# A minibinder for ribosomal protein S17: review of the interface

The target is 30S ribosomal protein S17 from Thermoprotei, possibly a single domain of it. Its binding site combines a strand running from Lys to Glu with a nearby loop carrying tyrosine and valine. All structures and binding effects here are computed, and none is measured.

Target sequence: MFQQREKKPKEKIVTYTIIACTKGDYEEKREFMPGDYVGKVIRDKRCPKDNEELRIKAIYAEKIPVK

Starting binder, 82 residues: GRILLPFRQKRELPAAVRARARRELERALGPEATSVEVSPSRDSEGRPLFQVTVDVDGDEALMRRLIDKAKAIAWRILRENQ

In silico complex, binder last:
């Protein structure tokens, strides 16, 4: 048998980047972008709670069901 | 879930240091960390990264705790070897 069907997965992997301020009173999550690394300074905005610097806190992936 | 912790490093750490880091992480993170890998990597600009990858069997609260532990260990190892 040579025929192989491409099968859509029932799950997809989504990788998230967690951004937090230095005080730790604010956190946001967005999808991972190339160039993300732990400790990277986010330069296009400041923490909305305390105007402190924002940095990438962590990156993690989850399996999410595909509807 | 999977924890992905890429850290910038000045120079690629030796394989022996990465192996020690892996063992230390395995011991510290416990049995719900079903796989721990410490590997060299590069960012999109070619800069060397110290990549910690951990597979975790557990909920988000556990993931968050293990992230904190893994970061602390990884940061210390980087400080000591850079």
């Amino acid at each position: 048998m040579f025929q192989q069907r491409e099968k859509k997965p029932k799950e997809k992997i989504v990788t998230y980047t967690i951004i937090a301020c230095t005080k730790g009173d604010y956190e946001e999550k967005r999808e991972f972008m190339p160039g993300d690394y732990v400790g990277k300074v986010i330069r296009d905005k400041r923490c909305p709670k305390d105007n402190e610097e924002l940095r990438i806190k962590a990156i993690y992936a989850e399996k999410i069901p595909v509807k | 879930g999977r924890i992905l912790l890429p850290f910038r490093q000045k120079r690629e750490l030796p394989a022996a240091v990465r192996a020690r880091a892996r063992r230390e992480l395995e011991r510290a993170l416990g049995p719900e960390a079903t796989s721990v890998e410490v590997s060299p990597s590069r960012d999109s600009e070619g800069r060397p990264l110290f990549q910690v990858t951990v597979d975790v069997d557990g909920d988000e609260a556990l993931m968050r705790r293990l992230i904190d532990k893994a970061k602390a260990i990884a940061w210390r190892i980087l400080r000591e070897n850079q």

The binder's first strand forms backbone hydrogen bonds with the target's strand at Ile59 and Ala61 and with its loop at Val38. The binder's second helix lies across target Lys57, Ala58 and Tyr60 and reaches Glu27. Each mutant is built from, and compared with, the working design, meaning the best so far.

## The first strand and its neighbours

Per the model, leucine in place of binder Pro6 probably lowers affinity sharply. The proline packs against target Tyr37 and Ile59 and hydrogen-bonds to Val38 through its backbone, whereas the mutant cannot be placed reliably. Leucine is also hydrophobic, so the ring's compact shape or rigidity may be what matters.

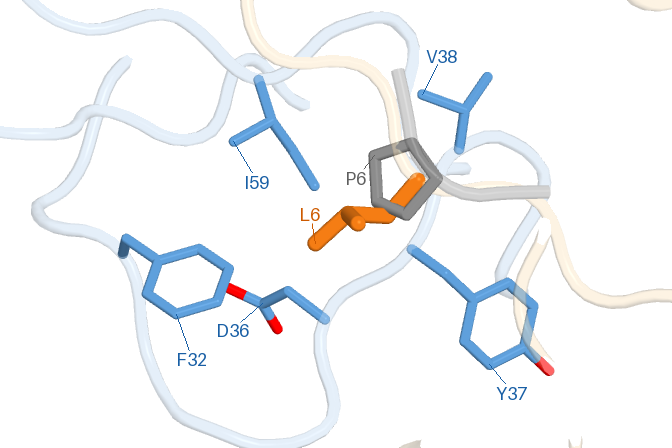
Leucine in place of Pro6 near target Tyr37, Val38 and Ile59, with the old side chain gray, the new one orange and target residues blue. In every panel, a dashed line is a polar contact in that particular model; the discussion ignores those that don't recur across predictions.

With glutamate in place of binder Arg2 and lysine in place of Arg8, predicted engagement of the target wanes. Arg2 pairs with the backbone of target Ala61, while Arg8 packs on and hydrogen-bonds to Tyr37. The mutant's binding position is uncertain, and either mutation could be responsible.

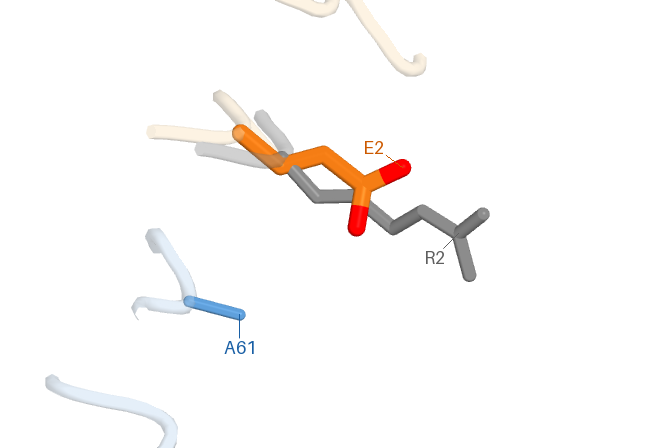
Glutamate in place of Arg2, beside target Ala61.

Once leucine in place of binder Phe7 and tryptophan in place of Lys71 are introduced, the modelled interaction weakens. Phe7 rests on target Val38, and Lys71 lies along Lys57, hydrogen-bonding to its backbone. No dependable arrangement emerges, perhaps because leucine covers Val38 less well or tryptophan crowds the helix face.

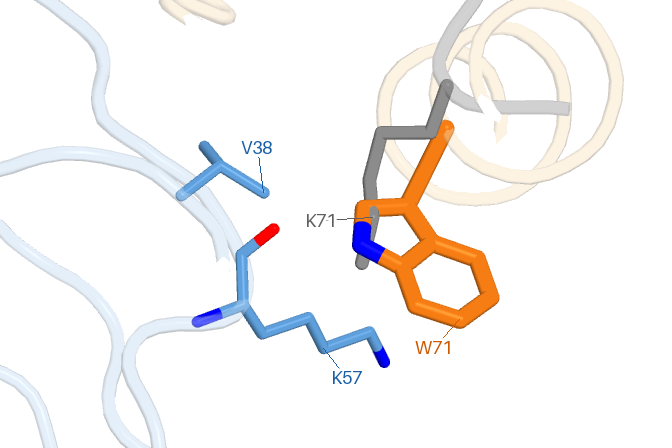
Tryptophan in place of Lys71, with target Val38 and Lys57.

## The loop at the rim

Lysine in place of binder Ser44 probably leaves affinity about the same, according to the model. This loop position trades a glancing contact with target Gly35 for one with Pro34, apparently too peripheral to matter much. The mutation is not kept.

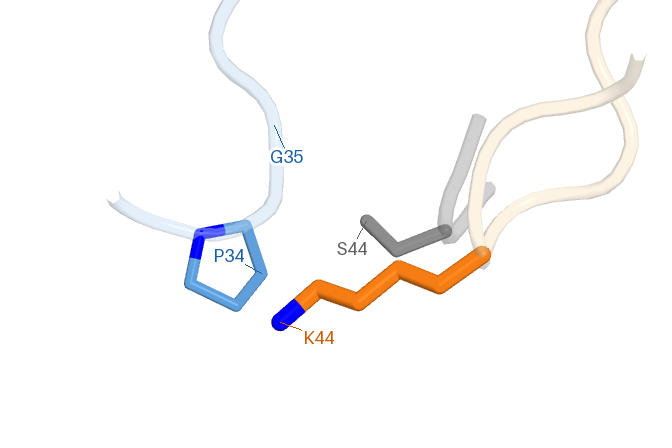
Lysine in place of Ser44, near target Pro34 and Gly35.

## Helix and strand across the main site

For the mutant with alanine in place of binder Glu60 and tyrosine in place of Met63, computed engagement falls. Glu60 only brushes target Tyr60, while Met63 packs against it. A stiff ring may fit there less readily than flexible methionine, but the mutations are not separated and the resulting complex is uncertain.

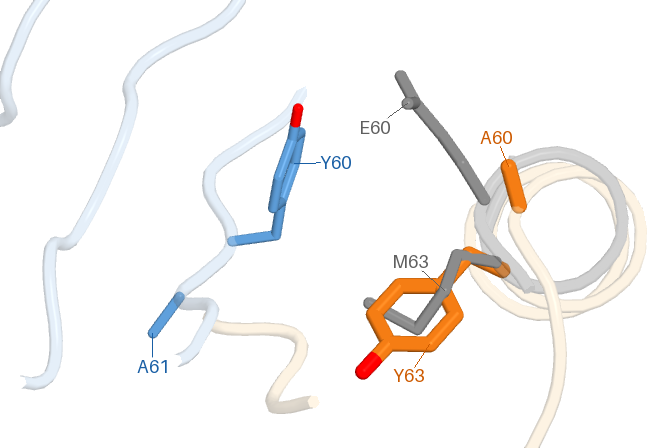
Tyrosine in place of Met63 and alanine in place of Glu60, with target Tyr60 and Ala61.

When glutamate in place of binder Arg2 is paired with alanine in place of Arg8, the predicted interaction weakens, with no settled binding position. Alanine cannot reproduce arginine's long reach along target Tyr37. However, both Arg8 mutants so far share Glu2, which could account for both results.

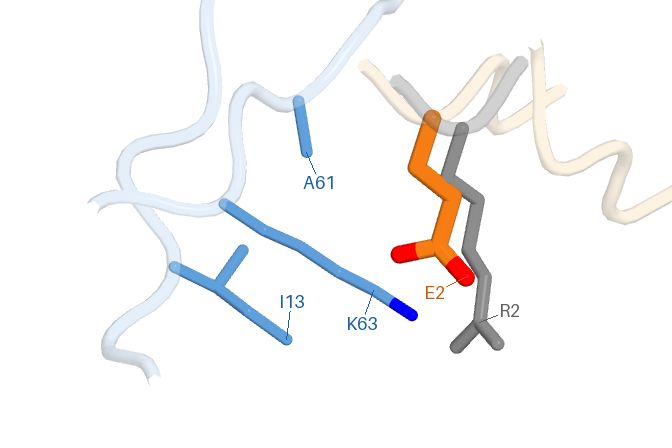
Glutamate in place of Arg2, with target Ile13, Ala61 and Lys63.

Per the model, phenylalanine in place of binder Val56, threonine in place of Ile67 and methionine in place of Lys71 together probably reduce affinity. Thr67 only grazes target Ala58, which isoleucine covers. Met71 packs on Val38 and Lys57 but lacks lysine's hydrogen bond. Poorer cover of Ala58 is a plausible cause, although position 56, with no lasting target contact, could act through the binder's fold.

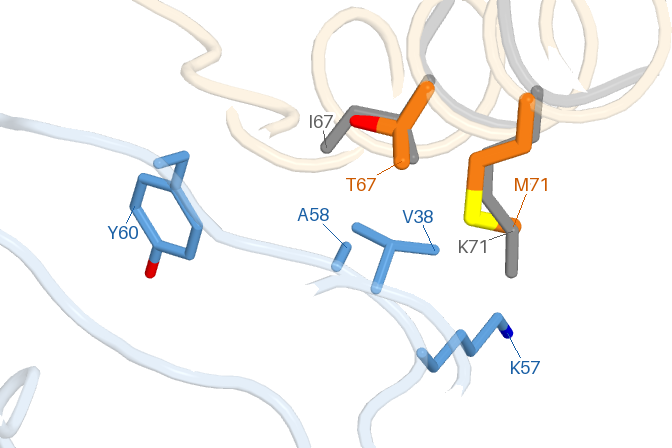
Methionine in place of Lys71 and threonine in place of Ile67, with target Val38, Lys57, Ala58 and Tyr60.

With proline in place of binder Phe7, modelled engagement drops steeply and no trustworthy complex forms. Proline removes the aromatic ring that rests on target Val38 and also restricts the backbone, which may distort the strand beside Pro6.

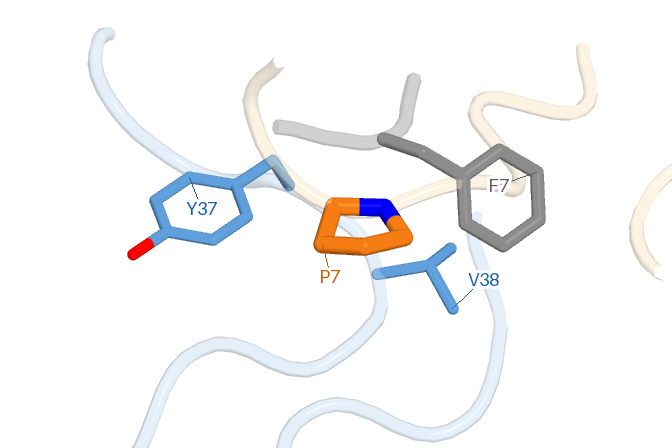
Proline in place of Phe7, near target Tyr37 and Val38.

Once leucine in place of binder Glu60 and isoleucine in place of Trp75 are introduced, the predicted interaction is essentially unaltered. Leu60 gains packing on target Tyr60, while Ile75 loses tryptophan's contact with Val38 and Gly39. These effects may cancel, or both may be small. Neither mutation is kept.

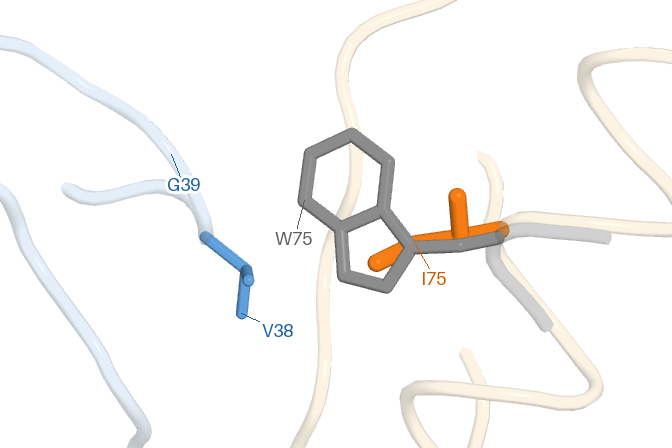
Isoleucine in place of Trp75, with target Val38 and Gly39.

Tyrosine in place of binder Phe7, combined with alanine in place of Arg64, is expected to cut affinity greatly. Arg64 forms a salt bridge with target Glu27, despite lying near the like charge of Lys57. Alanine cannot make that bridge, and tyrosine adds a polar hydroxyl to the ring at Val38. Either could explain why the mutant finds no clear placement.

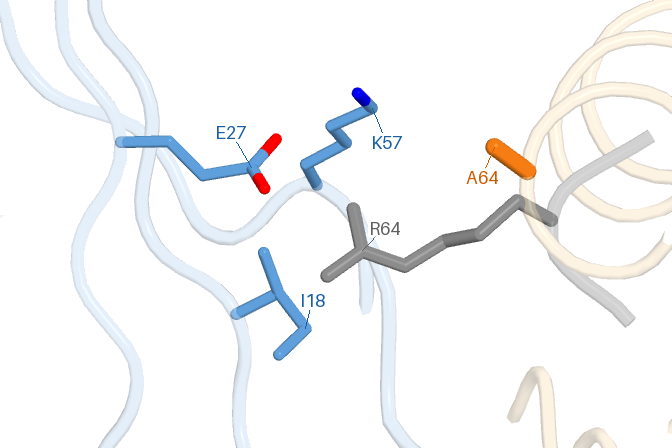
Alanine in place of Arg64, with target Ile18, Glu27 and Lys57.

## The edges of the interface

With valine in place of binder Gly1 and glutamate in place of both Asp55 and Asp57, predicted engagement intensifies. Val1 lightly touches target Glu62 as well as Ala61, which glycine already grazes, and neither glutamate makes a lasting target contact. Valine's preference for strands may help, but these contacts do not explain the gain. All three mutations enter the working design.

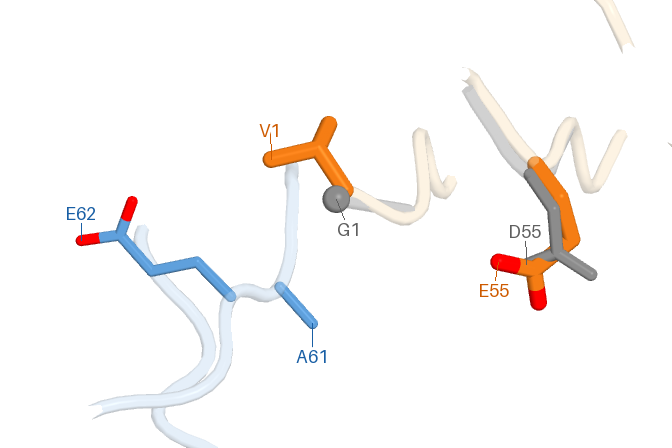
Valine in place of Gly1 and glutamate in place of Asp55, with target Ala61 and Glu62.

Once lysine in place of binder Ser44 and lysine in place of Trp75 are added, the modelled interaction strengthens. Lys44 just reaches target Pro34, and Lys75 gives up tryptophan's packing on Val38, so new contacts offer no explanation. Lys44 alone changed little earlier, which hints at position 75, though the background now differs. Both lysines are carried forward.

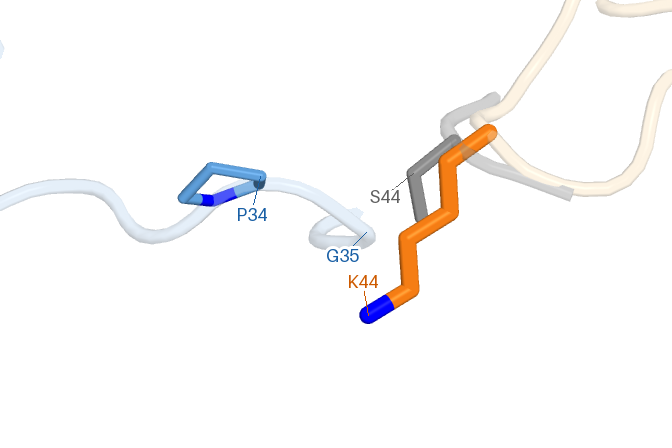
Lysine in place of Ser44, beside target Pro34 and Gly35.

## Along the target's strand and loop

Per the model, glutamine in place of binder Arg2, alanine in place of Met63 and glutamine in place of Asp68 probably lower affinity by a wide margin. The original residues respectively pair with target Ala61, pack on Tyr60 and skim Lys57. Alanine would leave Tyr60 less covered, and the glutamines remove charges, but the mutant's placement is unreliable and no single cause can be assigned.

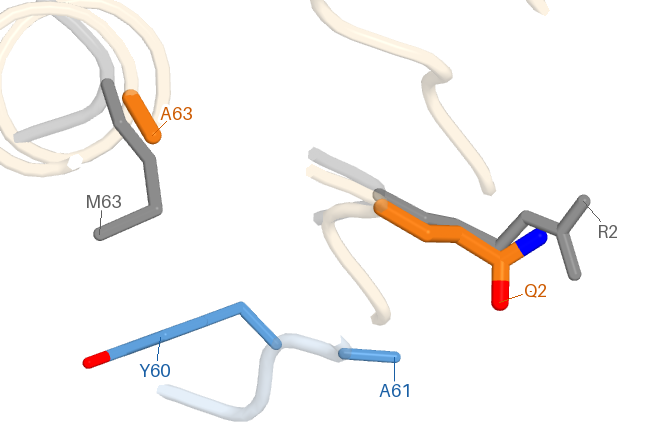
Glutamine in place of Arg2 and alanine in place of Met63, with target Tyr60 and Ala61.

With glutamine in place of binder Leu4, computed engagement wanes severely, leaving no convincing bound arrangement. Leu4 both pairs with the backbone of target Ile59 and packs on its side chain. Glutamine could make the same backbone bond, so the likely problem is a polar amide on a hydrophobic surface.

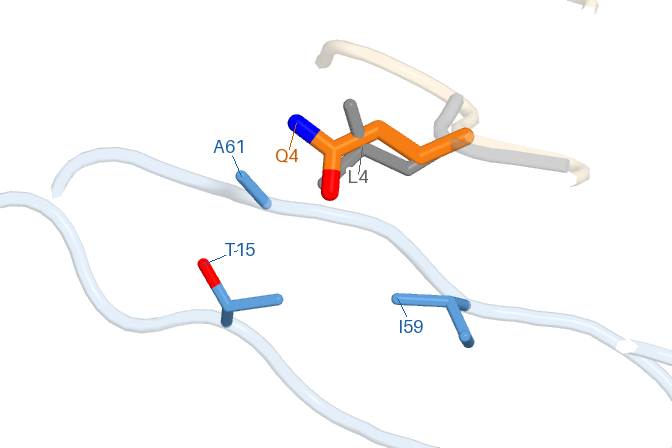
Glutamine in place of Leu4, with target Thr15, Ile59 and Ala61.

Once alanine in place of binder Lys71 is introduced, the predicted interaction strengthens. The hydrogen bond to the backbone of target Lys57 disappears, and alanine makes no lasting contact, but binder Asp68 now forms a salt bridge with Lys57. Removing a long, positive neighbour plausibly lets that pair form. The earlier tryptophan and methionine also removed the charge, but they are bulky and came with other mutations. Ala71 joins the working design.

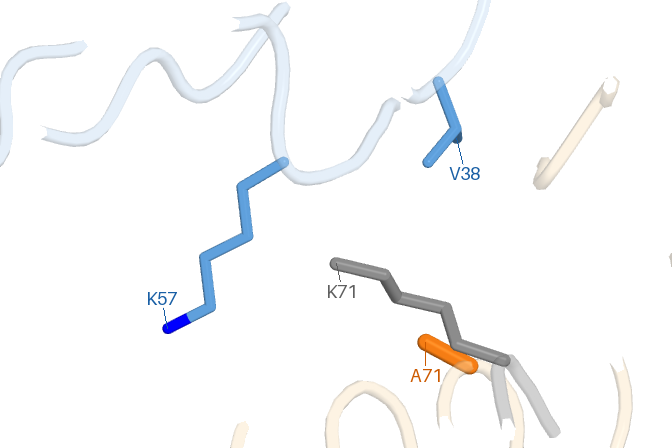
Alanine in place of Lys71, with target Val38 and Lys57.

Aspartate in place of binder Pro6, together with valine in place of Arg8, probably lowers affinity markedly in the model, and the binding position becomes uncertain. Pro6 packs on target Tyr37 and Ile59, and Arg8 on Tyr37. A charge in proline's hydrophobic seat seems unfavourable, though the shorter valine may also contribute.

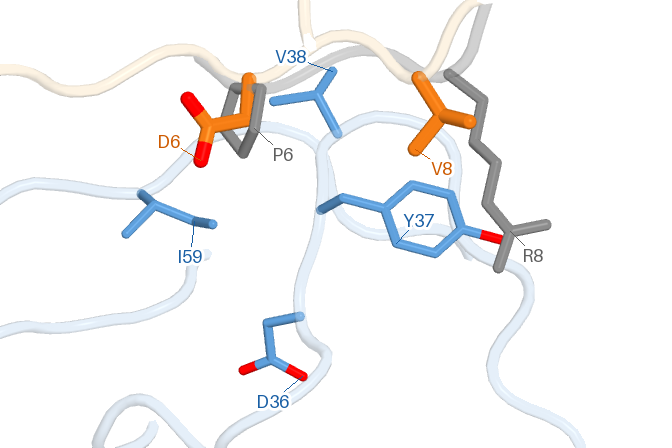
Aspartate in place of Pro6 and valine in place of Arg8, with target Asp36, Tyr37, Val38 and Ile59.

## The resulting design

The best design overall carries Val1, Lys44, Glu55, Glu57, Ala71 and Lys75. It is predicted to bind far better than the starting binder, with a confidently modelled interface in which Val1 now packs on target Tyr60.

Final sequence: VRILLPFRQKRELPAAVRARARRELERALGPEATSVEVSPSRDKEGRPLFQVTVEVEGDEALMRRLIDKAAAIAKRILRENQ

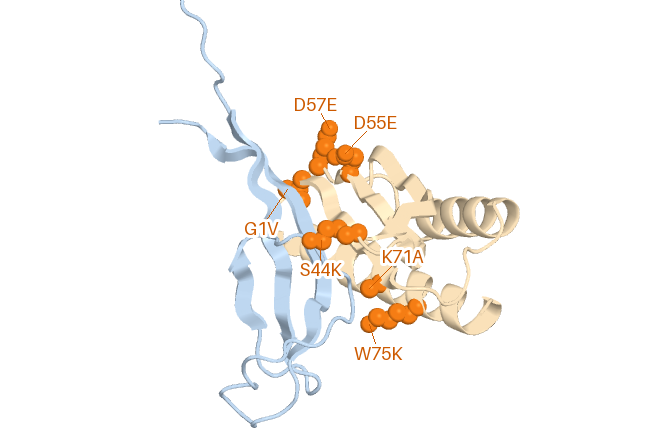
The whole final complex, with the target pale blue, the binder pale orange and side chains that differ from the start as orange spheres.

## What this target wants

The predictions favor a binder strand whose positions 2, 4 and 6 pair with the backbone of target Ala61, Ile59 and Val38. Its side chains should be hydrophobic: Leu4 on Ile59, Leu5 on Val38 and Ala58, compact Pro6 against Tyr37 and Ile59, and Phe7 on Val38. Single mutations support Leu4, Pro6 and Phe7 most directly, while Leu5 is untested. Arg2 and Arg8, the latter lying on Tyr37, are worth retaining, though they change only in combinations.

On the helix, the predictions favor hydrophobic Met63 and Ile67 over target Tyr60 and Ala58, with Arg64 facing Glu27, again on evidence from combined mutations. They also favor a small residue at 71, which appears to let acidic Asp68 pair with target Lys57. Binder positions 44 and 75 accept lysine, and tryptophan's contact at 75 seems dispensable.

The changes to avoid, as modelled, are a polar side chain at binder position 4, loss of proline at 6, proline at 7 and a long, positive side chain at 71 beside the target's Lys57.